Substitutions in a minibinder against an FMN-binding protein

The target is a pyridoxamine 5'-phosphate oxidase-related FMN-binding protein from the Terrabacteria group, possibly just one domain of it. The site spans helices, strands and loops, and mixes charged side chains with nonpolar ones.

Target sequence: MPEQERPSQRSEPKVTRPRMPVDYGIHPLEAGGLIPWSTVTDQLVNARNYWAVTTGQGRPHAMPVWAIWLDGALYFSTDRASRKSRNLATNPEIVMHLESGDDVVILEGTAEEITDPELLARFADAHEAKYQIRPVTDGSAPIYGLRPRVVHAWLEQDFSRTATSWRFDRSG

Starting binder, 67 residues: DDDDDDDDELEDELSMLKDMMYFNLQNYILRLKQSGVPLSNDDVRDMFEDMMRRFYEYRSMRLALSQ

Folding the sequences together gives this model.
Amino acid sequence: MPEQERPSQRSEPKVTRPRMPVDYGIHPLEAGGLIPWSTVTDQLVNARNYWAVTTGQGRPHAMPVWAIWLDGALYFSTDRASRKSRNLATNPEIVMHLESGDDVVILEGTAEEITDPELLARFADAHEAKYQIRPVTDGSAPIYGLRPRVVHAWLEQDFSRTATSWRFDRSG
Amino acid sequence: DDDDDDDDELEDELSMLKDMMYFNLQNYILRLKQSGVPLSNDDVRDMFEDMMRRFYEYRSMRLALSQ
Repeated sequence: MPEQERPSQRSEPKVTRPRMPVDYGIHPLEAGGLIPWSTVTDQLVNARNYWAVTTGQGRPHAMPVWAIWLDGALYFSTDRASRKSRNLATNPEIVMHLESGDDVVILEGTAEEITDPELLARFADAHEAKYQIRPVTDGSAPIYGLRPRVVHAWLEQDFSRTATSWRFDRSG
Repeated sequence: DDDDDDDDELEDELSMLKDMMYFNLQNYILRLKQSGVPLSNDDVRDMFEDMMRRFYEYRSMRLALSQ
């Protein structure tokens, strides 16, 4: 394998089943039933609405947003004066999750405002393709990226077997 | 006014209203386009500009009343 010729890649996440009471009927060493990462990224690409939860230094705030999954991170735009943006300015911790409480995807991590022109252009192109509206990328409204530290997912029909967590290494 | 603590609450309320109006307009426009309604880029811009004008007129009124 020509590892020396490959560009730098992110570390593979640690994938686990959440710890559960032993009487849930799953042997602790059983690996079957975990959700493939590609299943989660397909959901992240295809969802229309995403919930964003921010806290700043105070009470939590929740608001749905449109978002784009791109290169392992979830990007969304918001008004610079919004509660979301004001919260993130003092505390970058964020939770974003999909709509379903039955088939669940939850992302945890920190949001960073992106300013790279190439990334902004890719975000705008993907956003227009997905939502048929091109976002403003001239800096008047922040665009945040969430590269998740942890992702949780499960399917209602078989929670104990399908519950899966991905823990990514911290970068930087 | 004796509700100085309520100034932060009013700004939060107005910020939430703006987010609600914007998010719902985004989805309304998307649904119209997906249903075949022909909306030009100018049509979309006009719809957002109208929403923003209505929001900021309302915000100005609310801030004046909170004095």

Every structure and outcome here is computed, and none has been tested experimentally. All substitutions are in the binder, and the residues it touches are the target's. Each mutant is built on and compared with the template, the best design so far. Initially, the binder's first helix runs from the target's Arg83 and Arg86, past Met63 and Trp66, to Gln132 and Ile133, where its second helix also makes contact.

1. The binder's Phe23 rests against the target's Asn49, Pro64 and Val65, while its Gln34 grazes Gln132. What do Phe23 to Met and Gln34 to Arg do to the strength of the complex? They are predicted to weaken it, so the template stays. The mutant has no reliable placement on the target. A flexible methionine may fill this patch less well than a flat ring, though the arginine could share the blame.

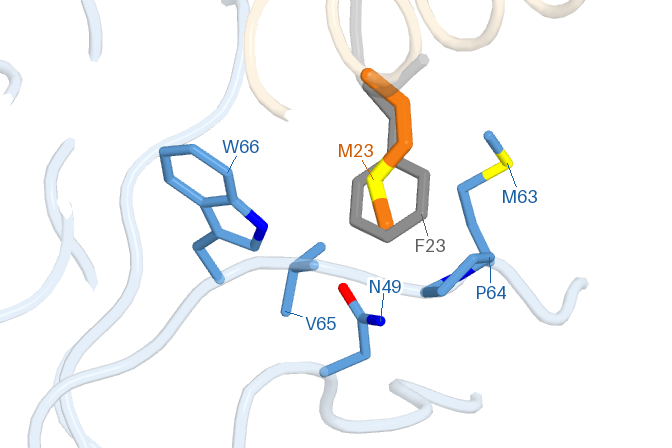
Phe23 to Met near the target's Asn49, Pro64 and Val65, with the old side chain gray, the new one orange and target residues blue. Throughout, dashed lines are the polar contacts of just the one model drawn; the description keeps to bonds found in a majority of the models.

2. The binder's Met16 touches Met63, Asn27 hydrogen-bonds to Arg48 and Trp66, and Leu30 lies against Arg48, Trp66, Tyr131 and Gln132. Would Met16 to Phe, Asn27 to Glu and Leu30 to Lys be a gain or a loss? A large predicted loss, and we keep the template. No trustworthy pose emerges. One suspect among the three is the lysine, which brings positive charge to a packing position beside the target's Arg48.

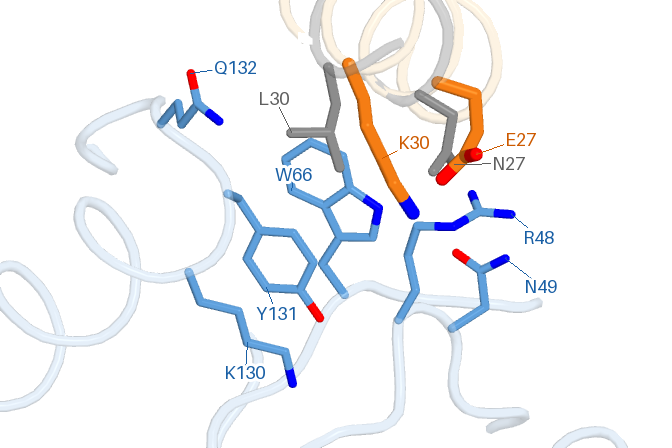
Leu30 to Lys and Asn27 to Glu, overlaid on the template's pose near the target's Arg48, Trp66, Tyr131 and Gln132.

3. The binder's Ser15 hydrogen-bonds to the backbone of Arg83, Phe23 covers the Pro64 patch, and Asn27 bonds to Arg48 and Trp66. Would you expect Ser15 to Ala, Phe23 to Met and Asn27 to Gln to help engagement? They are predicted to hinder it, and are dropped. The pose is again uncertain. Both mutants with methionine at 23 have fared worse, which suggests the ring matters without proving it.

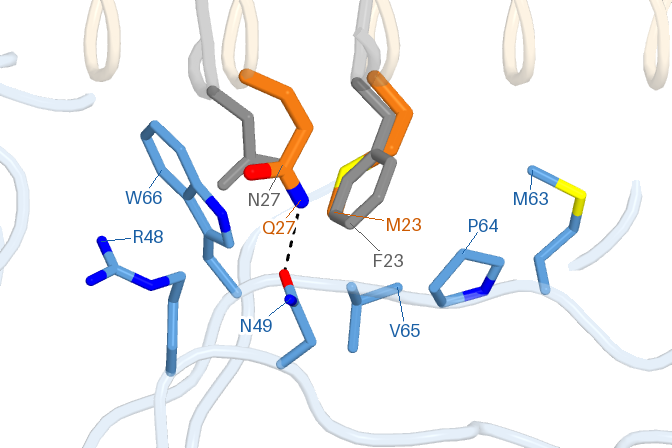
Phe23 to Met and Asn27 to Gln near the target's Arg48, Asn49, Pro64, Val65 and Trp66.

4. Consider the binder's Ser15 alone, with its bond to the Arg83 backbone. If we swap in Ser15 to Gly, does the binder hold on any differently? Not really: predicted binding is about the same, and the template stands. Glycine bonds to Arg83 backbone to backbone, so the hydroxyl seems dispensable. The binder's Met16 gains contact with His61, and Lys18 with Ala81 and Ser82, while Asn27 loses its bond to Trp66.

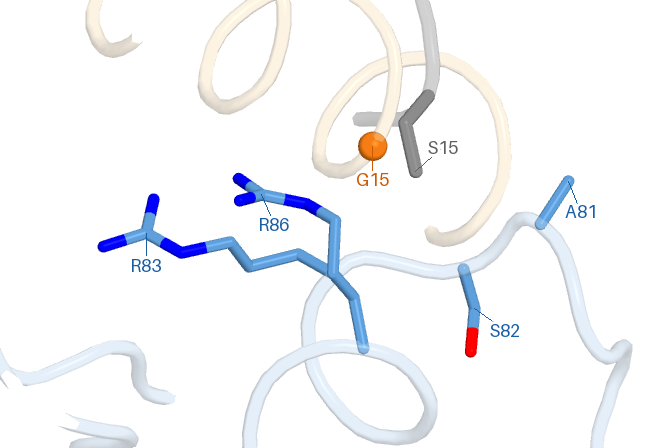
Ser15 to Gly near the target's Ser82, Arg83 and Arg86.

5. The binder's Glu11 skims Arg86, Ser15 bonds to Arg83, and Lys18 forms a salt bridge with Asp79. What happens to affinity with Glu11 to Leu, Ser15 to Gly and Lys18 to Met? Predicted affinity rises, and this mutant becomes the template. Leu11 leans on Arg86, Gly15 makes its backbone bond, and Met18 lies across Asp79, Ala81 and Ser82. The binder's Asp19 gains a hydrogen bond to His61, though Asn27's bond to Trp66 and Leu30's contact with Tyr131 go. Since glycine alone was neutral, the new nonpolar packing probably contributes, perhaps with glycine's help.

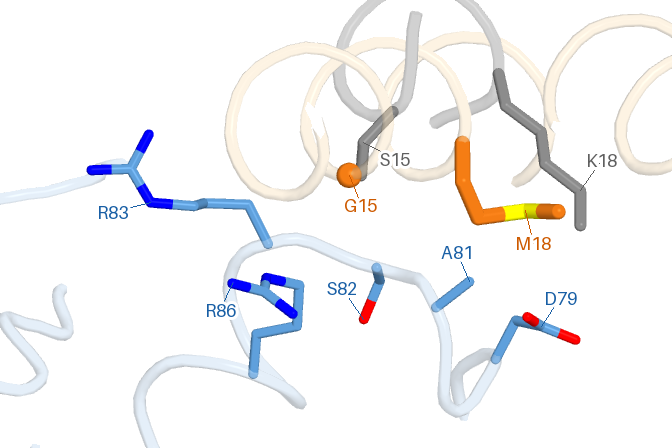
Ser15 to Gly and Lys18 to Met near the target's Asp79, Ala81, Ser82 and Arg83.

6. Beside Met18, on its Asp79, Ala81 and Ser82 loop, the binder's Tyr22 hydrogen-bonds to Ser77 and touches Thr78. Should Met18 to Lys with Tyr22 to Leu be considered a gain-of-binding mutant? No, it is predicted to lose a great deal, and we discard it. Lysine restores the Asp79 salt bridge but leaves Ala81 and Ser82, and leucine finds no lasting contact. The binder's Met52 and Tyr56 also come off Asp79. Apparently the bridge cannot repay the lost packing and tyrosine bond.

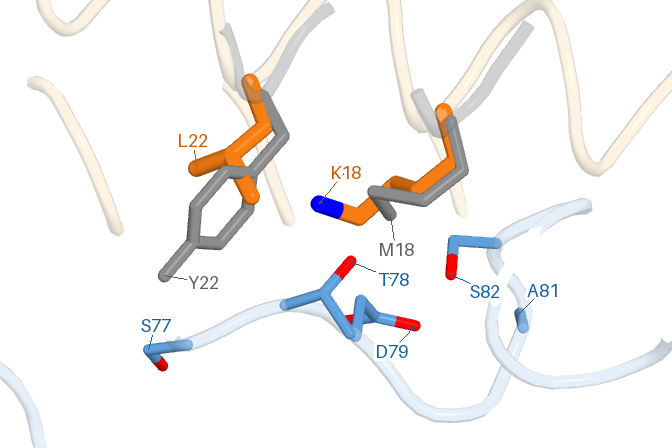
Met18 to Lys and Tyr22 to Leu near the target's Ser77, Thr78, Asp79 and Ala81.

7. The binder's Lys33 lies along Gln132 and hydrogen-bonds to its backbone. What does Lys33 to Tyr do to the strength of the complex? It is predicted to weaken it sharply, so lysine stays. This substitution alone leaves no dependable pose. A slender, flexible amine-tipped chain can probably reach that backbone where a rigid ring cannot.

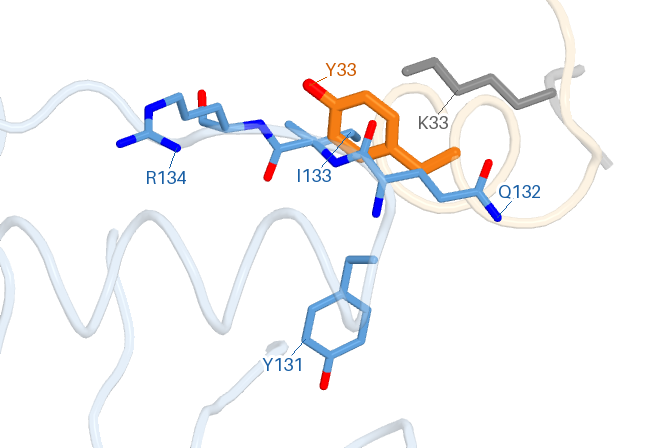
Lys33 to Tyr, overlaid on the template's pose near the target's Gln132 and Ile133.

8. On the binder's second helix, Met52 sits against Asp79. Would Met52 to Arg be a gain or a loss? A predicted gain, giving us a new template. Arginine forms a salt bridge with Asp79, although the binder's Tyr56 stops packing there. The likely benefit is that the aspartate has a positive partner while Met18 remains in place.

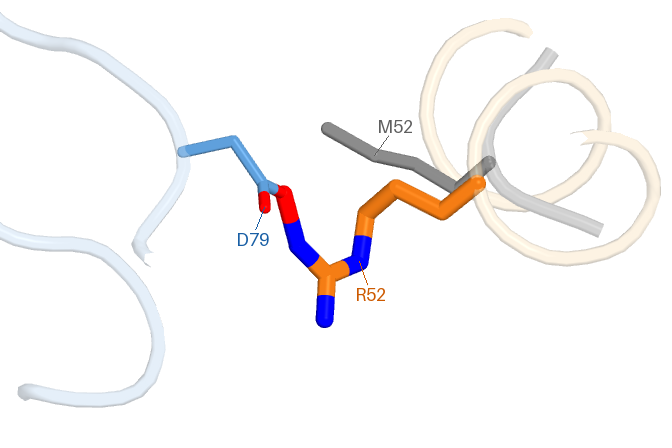
Met52 to Arg beside the target's Asp79.

9. The binder's Asp8 only brushes Arg86. Would you expect Asp8 to Ala to help engagement? Predicted engagement seems unaffected, and we retain aspartate. Alanine makes glancing contact with the target's Gln57 and Arg86, suggesting that this position contributes little in this template.

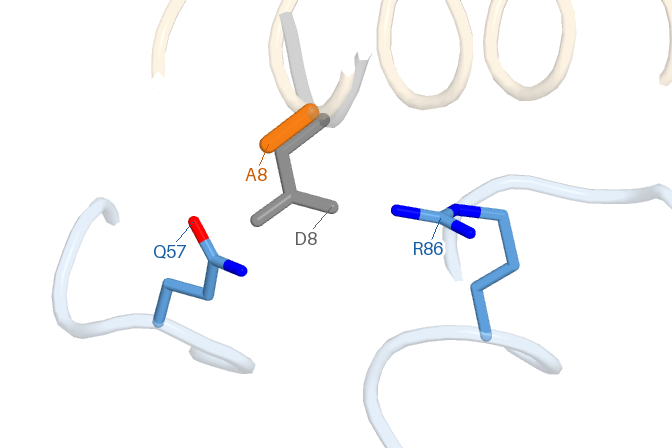
Asp8 to Ala near the target's Gln57 and Arg86.

10. The binder's Asp7 has no persistent contact, while Met16 touches His61 and Met63. If we swap in Asp7 to Leu and Met16 to Ser, does the binder hold on differently? Yes, it is predicted to hold on better, and both enter the template. Ser16 hydrogen-bonds to Arg83, the binder's Met20 takes up contact with Met63, and Arg52 packs against Asp79, though Tyr56 loses a hydrogen bond there. Leu7 still has no regular partner, so serine is the likelier contributor, but an indirect effect of leucine remains possible.

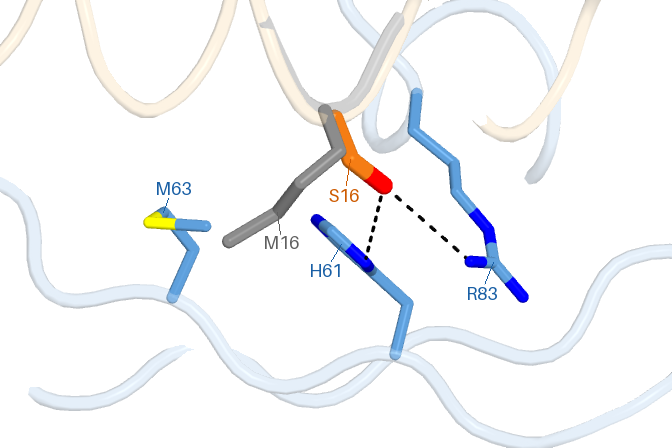
Met16 to Ser near the target's His61, Met63 and Arg83.

11. The binder's Gly15 meets the Arg83 backbone, Leu30 touches Trp66 and Gln132, and Phe55 rests on Ala81. What happens to affinity with Gly15 to Gln, Leu30 to Met and Phe55 to Arg? Predicted affinity falls steeply, and the template is unchanged. The mutant cannot be placed with confidence. Glutamine may crowd a close backbone approach, or either packing position may suffer; we cannot separate them.

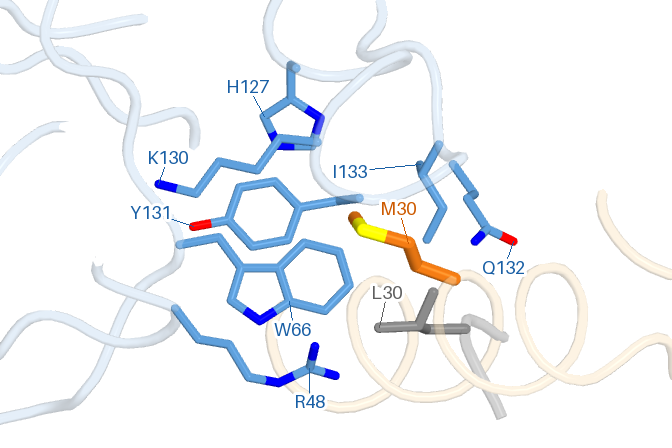
Leu30 to Met, overlaid on the template's pose near the target's Trp66, Tyr131 and Gln132.

12. The binder's Arg52 both packs and pairs with Asp79. Should Arg52 to Leu be considered a gain-of-binding mutant? No, it is predicted to lose binding, so arginine remains. Leucine hardly reaches Asp79, and a regained hydrogen bond from the binder's Tyr56 does not make up the difference. With methionine also inferior, the salt bridge looks valuable.

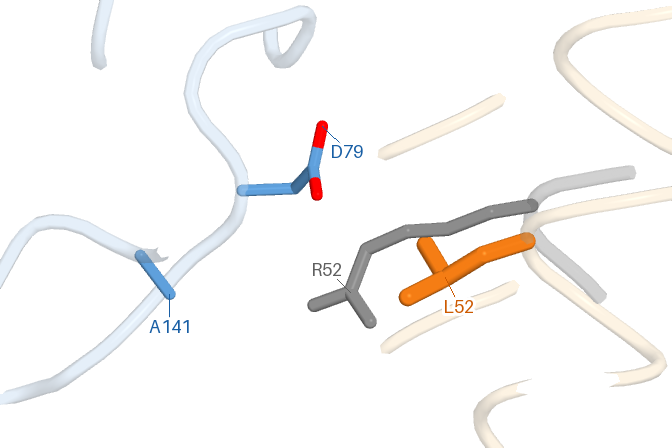
Arg52 to Leu near the target's Asp79 and Ala141.

13. In this template, the binder's Asp8 forms a salt bridge with Arg86, Asn41 grazes Glu128 and Arg134, and Arg52 pairs with Asp79. What do Asp8 to Glu, Asn41 to Asp and Arg52 to Lys do to the complex? They are predicted to weaken it greatly, and none is kept. The pose shifts, and all three new residues lack stable contacts. The binder's Tyr22 stops packing on Ser77, and Lys33 on Gln132. Preserving the charges at 8 and 52 does not ensure the pairings, though the new charge at 41 could be responsible.

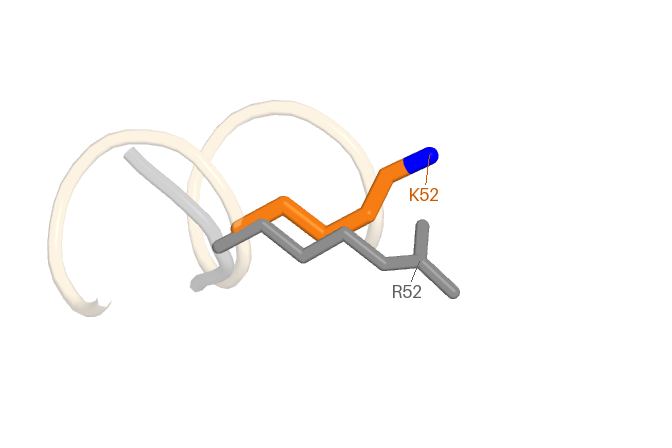
Arg52 to Lys, with the old binder overlaid on the new pose and no target residue near enough to draw.

14. On the binder's second helix, Val44 lightly touches Ile133. Would Val44 to Lys be a gain or a loss? A large predicted loss, so valine stays. Lysine hydrogen-bonds to the Gln132 backbone, but the binder's Lys33 loses its own bond there, Leu30 leaves Gln132, and Asp19 loses its bond to His61. The newcomer seems to compete with Lys33, disturbing more than it adds.

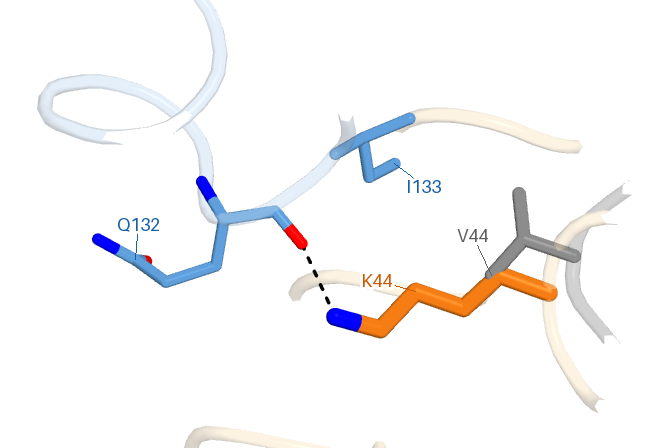
Val44 to Lys near the target's Gln132 and Ile133.

15. The binder's Leu11 leans on Arg86. Would you expect Leu11 to Phe to help engagement? It is predicted to hinder it badly, and leucine is retained. No convincing pose remains, so we have no contacts to explain why. The ring may simply be too bulky or rigid here.

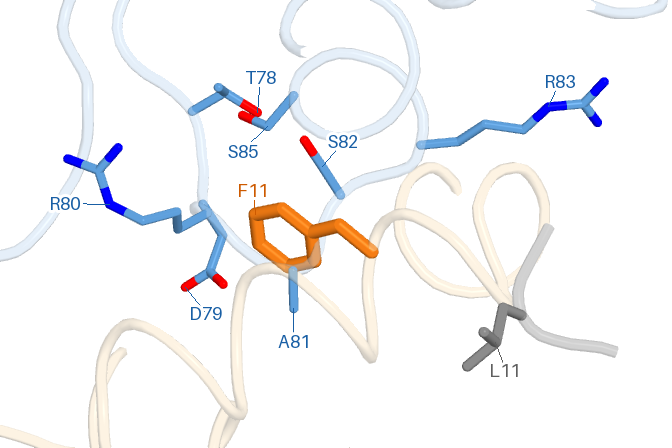
Leu11 to Phe, overlaid on the template's pose near the target's Ala81, Ser82, Arg83 and Ser85.

16. The binder's Met18 spans Asp79, Ala81 and Ser82, while Phe23 covers Asn49, Pro64, Val65 and Trp66. If we swap in Met18 to Phe and Phe23 to Gln, does the binder hold on differently? Yes, it is predicted to hold far less well, and we keep the template. Its placement becomes uncertain. A stiff ring may fit the loop poorly, and polar glutamine may leave the nonpolar patch poorly covered; either could suffice.

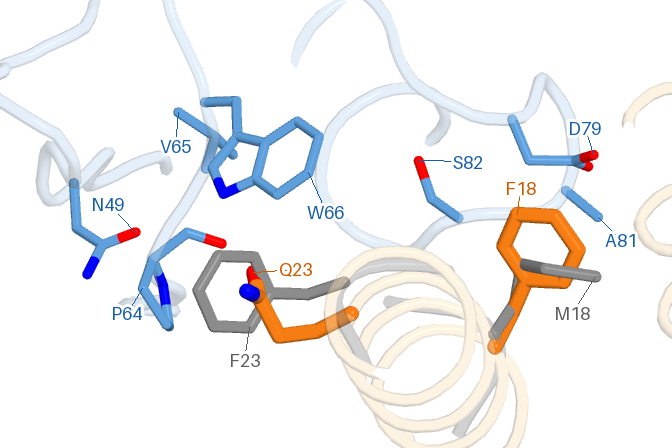
Phe23 to Gln and Met18 to Phe, overlaid on the template's pose near the target's Pro64, Trp66, Asp79 and Ala81.

17. The binder's Asp8 pairs with Arg86, Gly15 bonds to Arg83, and Tyr56 rests on Ala81. What happens to affinity with Asp8 to Glu, Gly15 to Ala and Tyr56 to Glu? Predicted affinity falls, and the template stands. Glu8 keeps the salt bridge, and Ala15 keeps the backbone bond while packing on Arg83. The binder's Asp12 gains a bridge to Arg83, but Glu56 loses contact and Asp19's bond to His61 disappears. Trading a ring for an acid near the target's Asp79 is a plausible cause, although alanine may also nudge the helix.

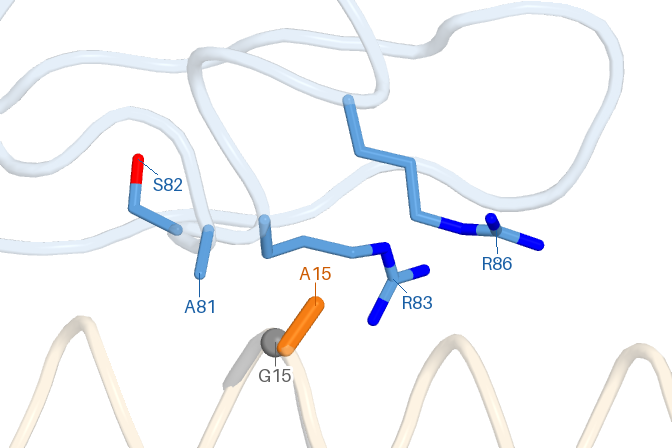
Gly15 to Ala near the target's Ser82, Arg83 and Arg86.

The best design overall is mutant 10, carrying Asp7 to Leu, Glu11 to Leu, Ser15 to Gly, Met16 to Ser, Lys18 to Met and Met52 to Arg. It is predicted to bind far better than the start, with a confidently modelled interface.

Final sequence: DDDDDDLDELLDELGSLMDMMYFNLQNYILRLKQSGVPLSNDDVRDMFEDMRRRFYEYRSMRLALSQ

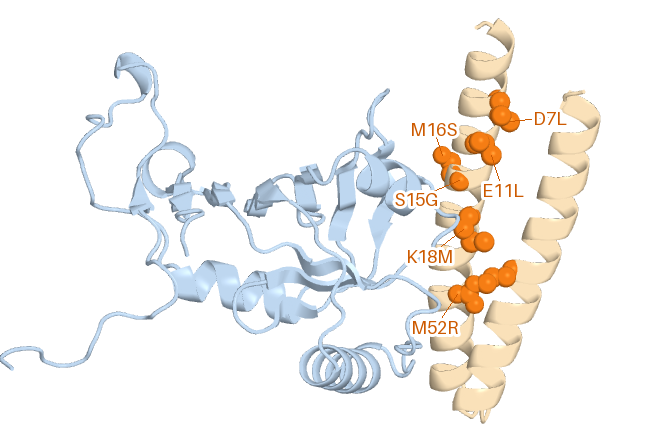
The whole final complex, with the target pale blue, the binder pale orange and side chains that differ from the start as orange spheres.

What, then, does this target want? Near its Arg59, Arg83, Lys84 and Arg86, the predictions favor a binder with acids at 9, 12 and 19, all untested by substitution, and at 8, where alanine was tolerated in an earlier template. Among these they favor leucine at 11, glycine at 15 and serine at 16. Around the target's Ser77 to Ser82, they favor flexible methionine at 18, hydrogen-bonding tyrosine at 22, arginine at 52 to pair with Asp79, and aromatic rings at 55 and 56. Farther along, Phe23 and Leu30 pack around the target's Trp66, and Lys33 reaches the Gln132 backbone.

The clearest things to avoid, each predicted to hurt on its own, are phenylalanine at 11, tyrosine at 33, lysine at 44 and leucine at 52. The predictions also lean against replacing Tyr22, Phe23 or Leu30, or enlarging position 15, though that evidence comes only from combined substitutions.